The target is a DNA primase from Alphaproteobacteria, possibly a single domain of the enzyme that makes RNA primers for DNA replication.

Target sequence: MRRASQAHILPILHRLLPDGRIKGSQYFARNPKRNDKSLGSFSVNFKTGQWADFATNDKGGDLISLCAYLHDLSQKESAQRIAQMVGI

Starting binder, a 69-residue minibinder: QQHHEEEEEELAQAITLALTLAKAAGLMLQDDDEEEEDGEAKAKARRKKRERALRILITAINIIIEALA

Here is the predicted structure of the unmutated complex.
Amino acid sequence: MRRASQAHILPILHRLLPDGRIKGSQYFARNPKRNDKSLGSFSVNFKTGQWADFATNDKGGDLISLCAYLHDLSQKESAQRIAQMVGI
Amino acid sequence: QQHHEEEEEELAQAITLALTLAKAAGLMLQDDDEEEEDGEAKAKARRKKRERALRILITAINIIIEALA
Repeated sequence: MRRASQAHILPILHRLLPDGRIKGSQYFARNPKRNDKSLGSFSVNFKTGQWADFATNDKGGDLISLCAYLHDLSQKESAQRIAQMVGI
Repeated sequence: QQHHEEEEEELAQAITLALTLAKAAGLMLQDDDEEEEDGEAKAKARRKKRERALRILITAINIIIEALA
């Protein structure tokens, strides 16, 4: 059944963290803010939008906070960035 | 049982995306201080922003509808 396969959270994650890999419900990537050289310390659960960097203990509960963290944006600026990524 | 877990996972992803978009639309509508400028160009820009926020909300609703189909 492919009804939910048209939901497109993964293209947003790819835009935010282009070097990531999928493992189960997790999108693992390098943290671009600290010149991370190893894959896997930064993780996003794309079922919930929760994310964490296990090396620094930075974390958040949604994709808006993720985008804000990655690009040093306000919540409003991050919201606008997310809307641009989905083509709205 | 595994079938149920896969469907629940895909539904959860769709709901998470829709909630993200709804939050984004709400944050975009918090620009009340732009009304202080009172220009026709500013009124037009405010209208476009509201239209975009509405379009985002409609997109969020459609994501949920497709996930339930």

The site combines nonpolar target residues, including I9, F46, I64, A79, A83 and I88, with charged ones such as K47, D62 and K76. Two binder helices lie against it. All structures and binding outcomes here are computational estimates, and none has been measured.

Each design is compared with the baseline, the best binder so far. Changed positions belong to the binder, and their contact partners to the target.

## Design 1: position 24

Changing A to W at position 24 reduces predicted binding. A24, on the first helix, rests against the target's A79, whereas the tryptophan variant cannot be placed reliably. The helices probably approach too closely here to admit a large ring.

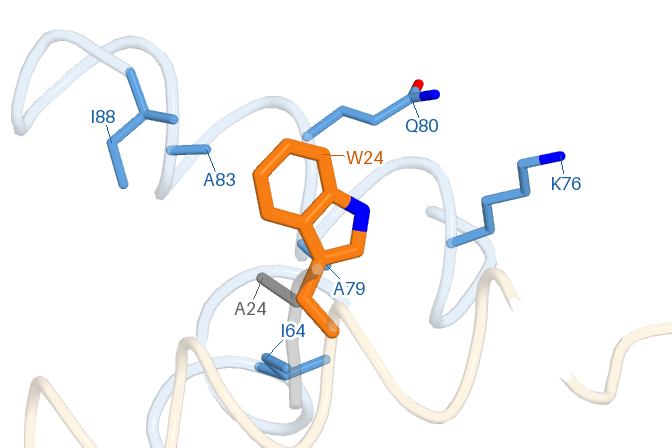
A to W at position 24 near A79 and A83, with the old side chain gray, the new one orange and target residues blue, as in all close-ups. The close-ups each come from a single predicted structure, whose polar contacts are dashed; the text goes by what most predictions agree on, which may be fewer bonds.

## Design 2: positions 7, 10 and 23

With E to Y at position 7, E to D at 10 and K to R at 23, predicted binding is essentially unchanged. Position 7 stays clear of the target, and D10 only grazes H8. Arginine preserves the lysine's salt bridge to D62 and its contact with I64. None of the changes is kept.

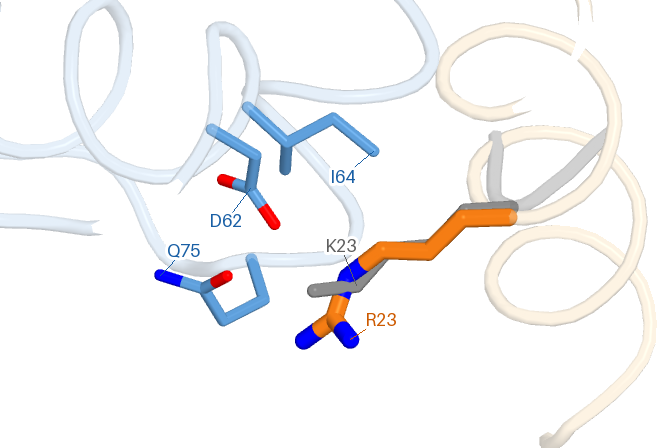
K to R at position 23, with the target's D62, I64 and Q75.

## Design 3: positions 13, 21 and 28

The combination of Q to E at position 13, L to F at 21 and M to W at 28 is disfavored by the calculation. F21 adds I88 to its contact with V86, and W28 extends from Q80 to K76 and A83. E13, however, loses I9 while retaining F46. A charge beside these nonpolar residues may be costly, although the larger rings could also be responsible.

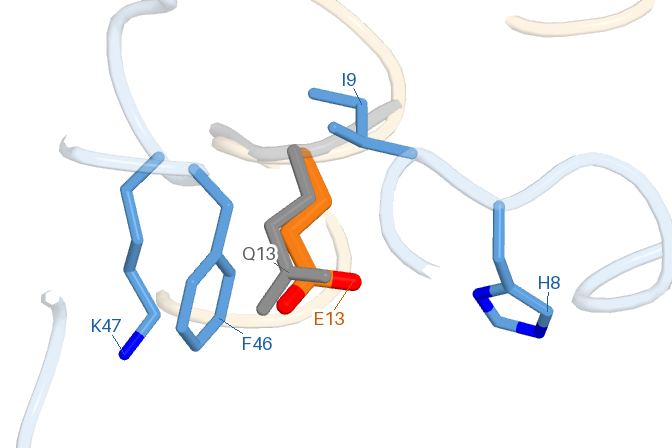
Q to E at position 13, with the target's H8, I9, F46 and K47.

## Design 4: positions 7, 10 and 27

Changing E to V at position 7, E to M at 10 and L to N at 27 reduces predicted binding. No dependable complex emerges. Neither glutamate had a lasting contact, but L27 lay against I64, Q75 and A79, so a polar amide in that position is the likeliest cause.

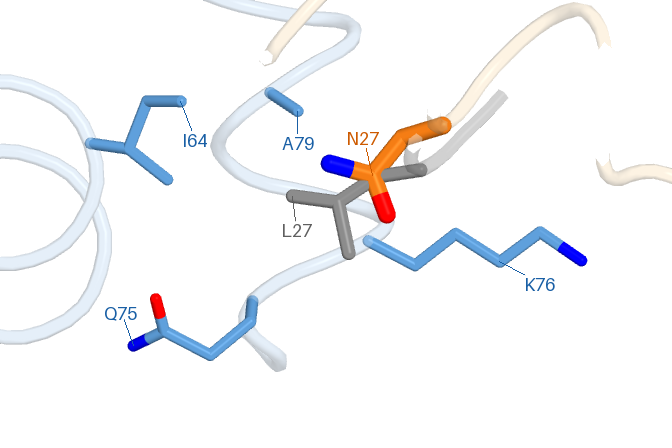
L to N at position 27, with the target's I64, Q75, K76 and A79.

## Design 5: position 23

On its own, K to R at position 23 leaves predicted binding about the same. Either positive side chain pairs with D62 and leans on I64. A new backbone hydrogen bond between the binder's Q30 and the target's K76 brings no evident gain, and the baseline stands.

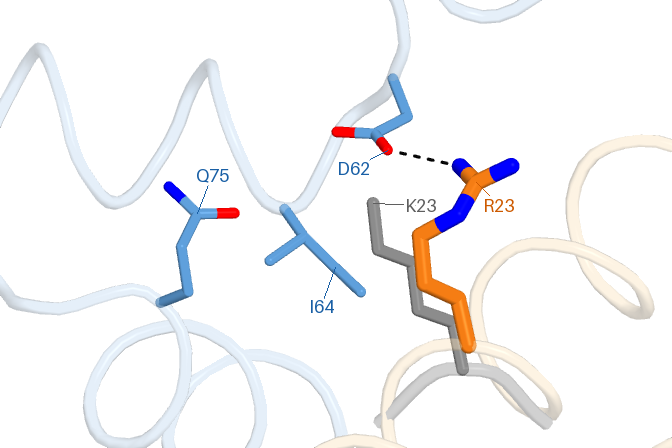
K to R at position 23 beside the target's D62, I64 and Q75.

## Design 6: position 7

After a change of E to D at position 7, predicted binding is unchanged. Neither acid holds a steady contact with the target, so shortening the side chain presumably matters little. The baseline keeps E7.

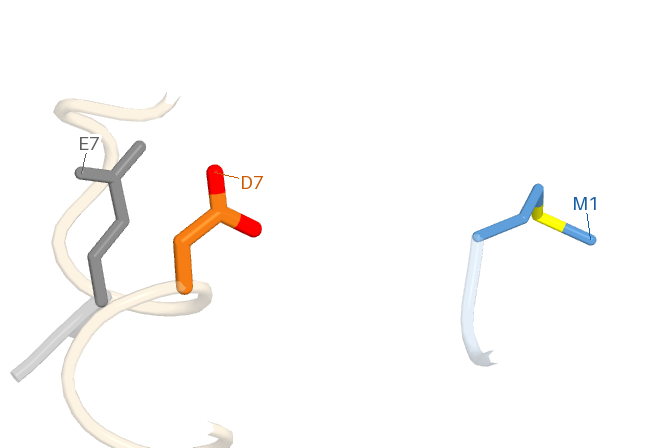
E to D at position 7, with the target's M1.

## Design 7: positions 24, 52 and 56

Together, A to E at position 24, R to K at 52 and I to A at 56 greatly reduce predicted binding. The binder's placement becomes uncertain. Glutamate would bring bulk and charge against A79, while alanine would remove much of the second helix's contact with A83 and I88. R52 only skimmed the target, making it a weaker suspect, but the effects are not separated.

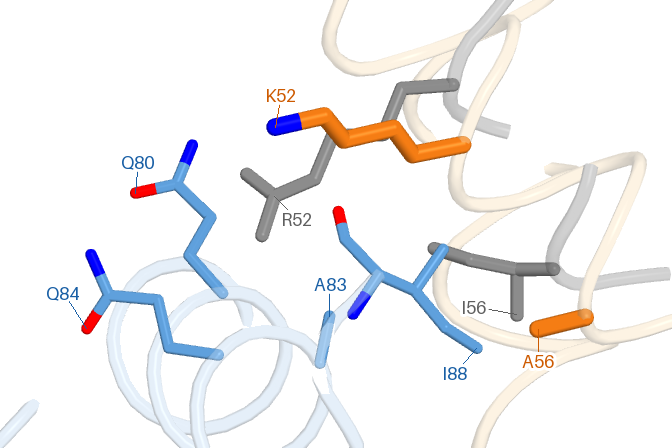
R to K at position 52 and I to A at 56, overlaid on the baseline's pose near Q80, A83, Q84 and I88.

## Design 8: positions 7, 9 and 27

The calculation is indifferent to E to S at position 7, E to L at 9 and L to V at 27. S7 remains out of contact, and L9 adds F46 to the glutamate's contact with K47. V27 keeps Q75 and A79 but trades I64 for K76. A smaller nonpolar residue thus seems tolerable at 27, though gains and losses may cancel. The starting binder remains the baseline.

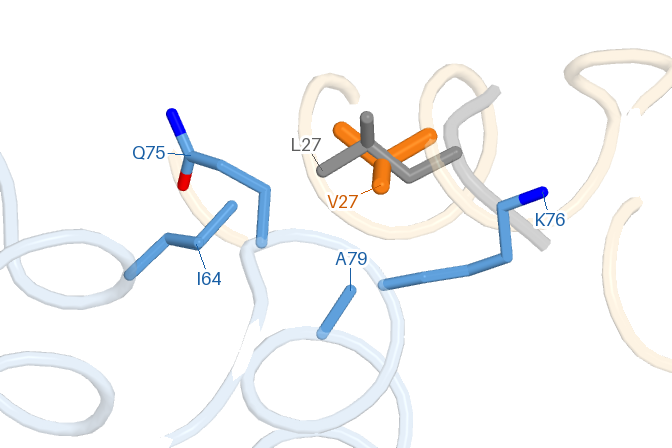
L to V at position 27, with the target's I64, Q75, K76 and A79.

## Design 9: position 24

Changing A to Y at position 24 greatly reduces predicted binding. As with tryptophan, the alanine's fit against A79 gives way to an uncertain complex. All the substitutions tried here enlarge the side chain, which suggests a lack of room.

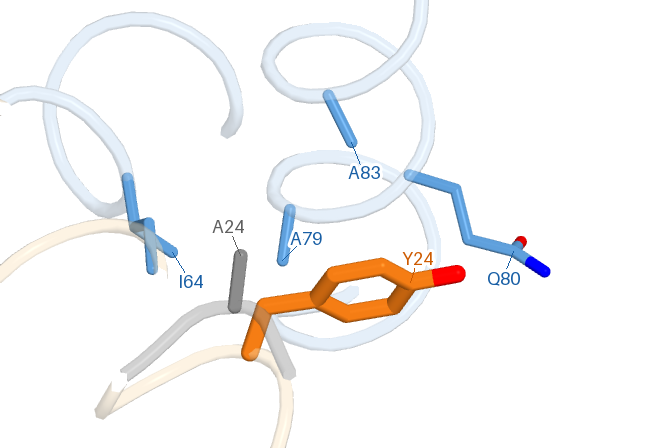
A to Y at position 24, with the target's I64, A79, Q80 and A83.

## Design 10: positions 10, 13 and 16

With E to A at position 10, Q to M at 13 and T to N at 16, predicted binding stays level. A10 makes no lasting contact. M13 reaches L10 as well as I9 and F46. N16 retains the threonine's neighbors, I9, K47 and T48, but its hydrogen bond goes to the backbone of F46 instead of K47. This set is not adopted.

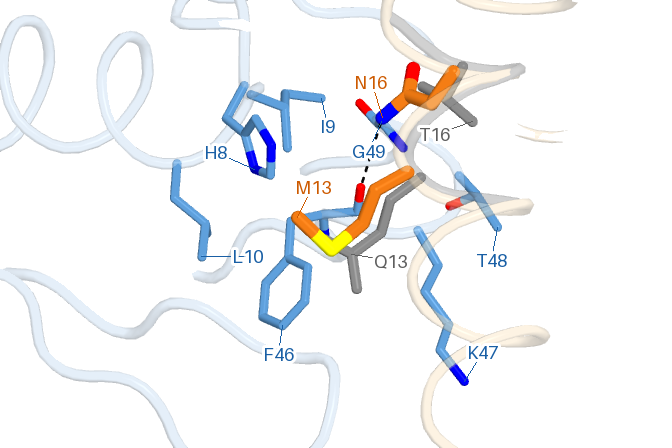
T to N at position 16 and Q to M at 13, near I9, L10, F46 and K47.

## Design 11: positions 10, 16 and 66

Changing E to K at position 10, T to N at 16 and E to R at 66 improves predicted binding. K10 has no steady partner, and N16 again bonds to the F46 backbone. On the second helix, R66 reaches Q6, where glutamate made no stable contact.

N16 also appeared in a neutral design, so the gain may owe more to R66 or to making a very acidic binder less negative. No change is isolated, and all three enter the baseline.

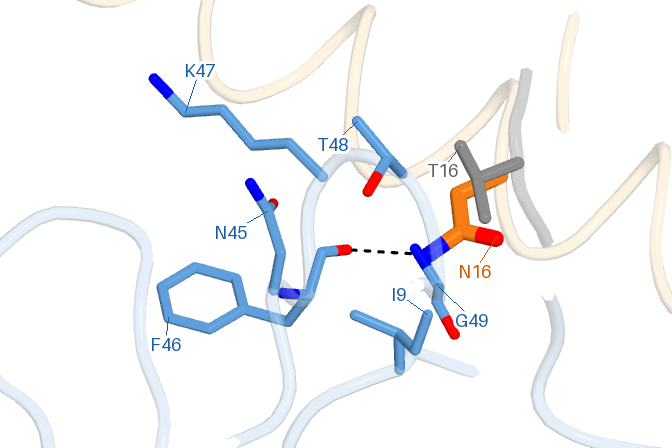
T to N at position 16, with the target's I9, F46, K47 and T48.

## Design 12: positions 27, 59 and 66

Predicted binding with L to I at position 27, T to G at 59 and R to A at 66 is reduced. I27 retains the leucine's partners and adds K76, while the binder's L21 gains V86. The second helix, however, loses ground: G59 gives up A4 and scarcely reaches I88, A66 loses Q6, and R52 loses its contact and backbone hydrogen bond with I88. These losses probably dominate, and glycine may also destabilize the helix.

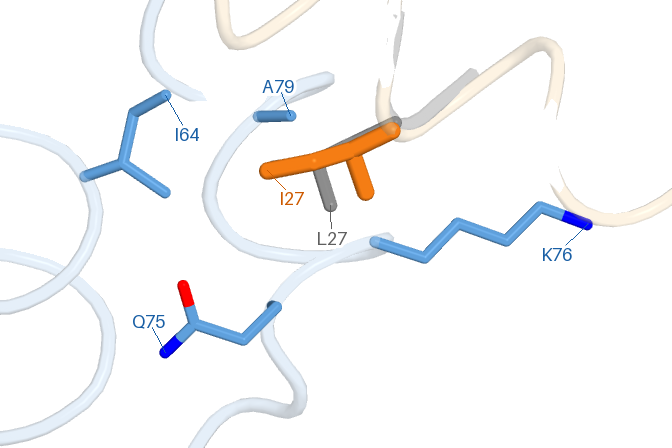
L to I at position 27, with the target's I64, Q75, K76 and A79.

## Design 13: position 52

The change of R to Y at position 52 is favored by the calculation. In the current baseline, arginine touches I88 and hydrogen-bonds to its backbone. Tyrosine does both and also covers A83, while the binder's L21 gains I88 and M28 gains A79. The ring probably suits this nonpolar patch better than a charged group, with its hydroxyl able to supply the hydrogen bond. Y52 is carried forward.

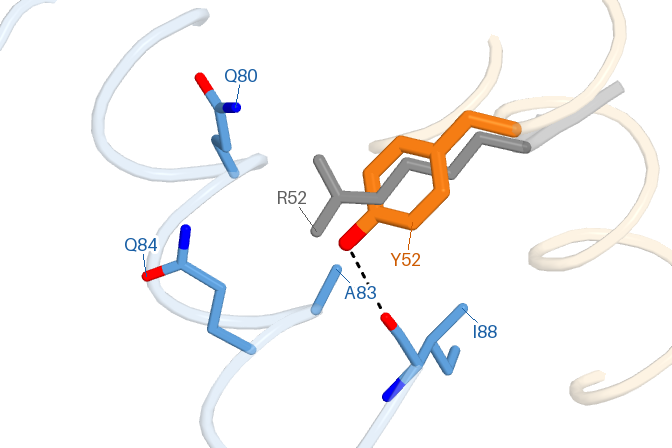
R to Y at position 52, with the target's Q80, A83, Q84 and I88.

## Design 14: positions 23, 56 and 59

Combining K to Y at position 23, I to L at 56 and T to Q at 59 greatly reduces predicted binding. The model finds no trustworthy arrangement. Tyrosine cannot form the salt bridge to D62, and the other changes reshape side chains that lay against I88. Any of them could contribute.

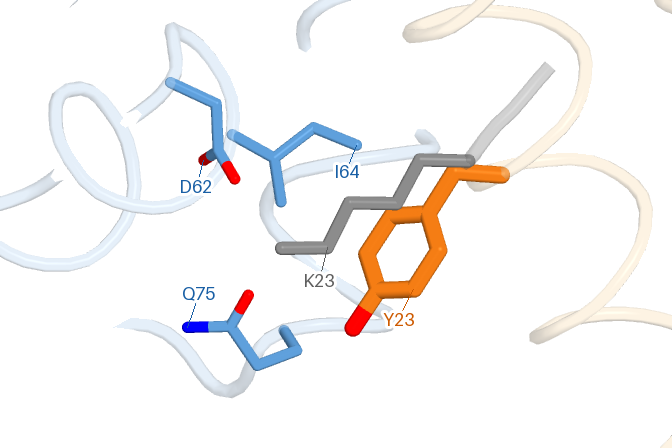
K to Y at position 23, with the target's D62, I64 and Q75.

## Design 15: positions 13, 23 and 49

With Q to M at position 13, K to R at 23 and K to R at 49, predicted binding is improved. M13 again adds L10 to I9 and F46. R23 keeps D62 and I64 and now hydrogen-bonds to Q75. Position 49, previously without a partner, comes near the like charge of K76, which does not explain a gain.

M13 and R23 both appeared in neutral designs, so any benefit from them may depend on the surrounding sequence. All three changes join the baseline.

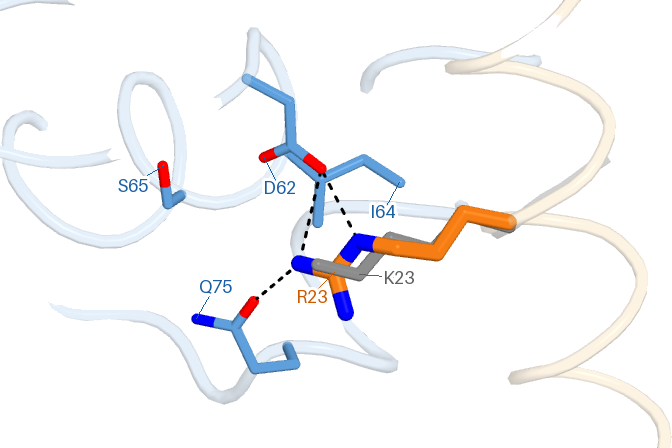
K to R at position 23, with the target's D62, I64, S65 and Q75.

## Design 16: positions 12, 31 and 55

Changing A to Y at position 12, D to G at 31 and R to I at 55 greatly reduces predicted binding. No reliable binding geometry is found. A12 sat against K47, whereas the loop residue D31 had no steady contact in this baseline and R55 only brushed I88. Crowding by tyrosine is plausible, though effects on the binder's fold cannot be excluded.

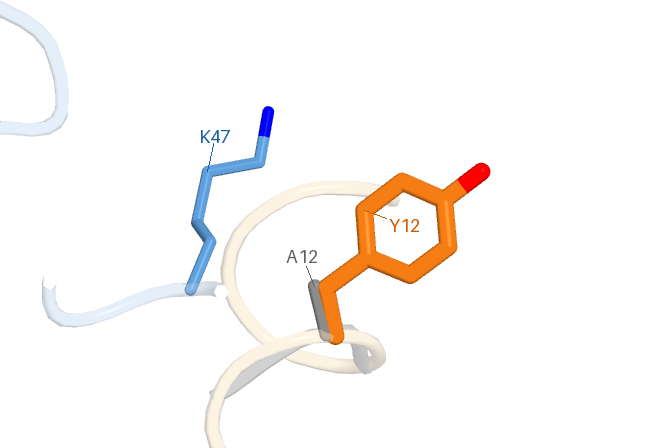
A to Y at position 12, overlaid on the baseline's pose beside K47.

## The resulting binder

Design 15 is the best overall, with a confidently modeled interface and predicted binding far better than at the start. It carries K10, M13, N16, R23, R49, Y52 and R66.

Final sequence: QQHHEEEEEKLAMAINLALTLARAAGLMLQDDDEEEEDGEAKAKARRKRREYALRILITAINIIIRALA

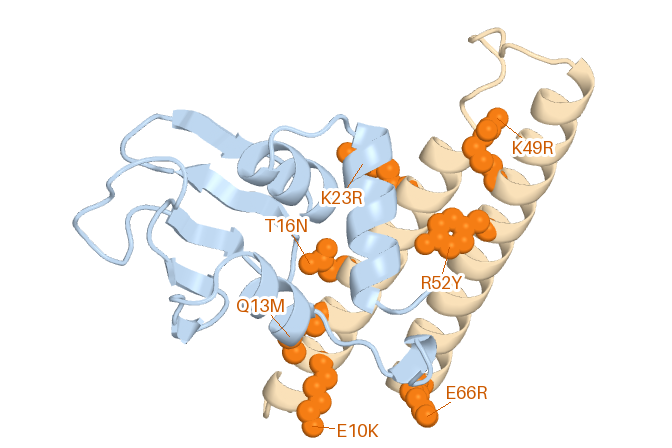
The final complex, with the target pale blue, the binder pale orange and side chains that differ from the start as orange spheres.

## What the target asks of a binder

On the first helix, the predictions favor a small residue at 24, facing A79, and probably at 12, facing K47. They are consistent with an uncharged side chain at 13 against I9 and F46, a backbone hydrogen-bond donor at 16, a positive charge at 23 for D62, and an aliphatic residue at 27. Position 7 appears permissive.

On the second helix, the clearest preference is for tyrosine at 52, against A83 and I88. The best design also retains I56 and T59 around I88 and extends R66 to Q6, although these were only varied in combination.

The calculations argue most directly against bulk at 24. Grouped changes also caution against an acid at 13, a polar residue at 27, losing the charge at 23, and trimming the side chains that cover I88.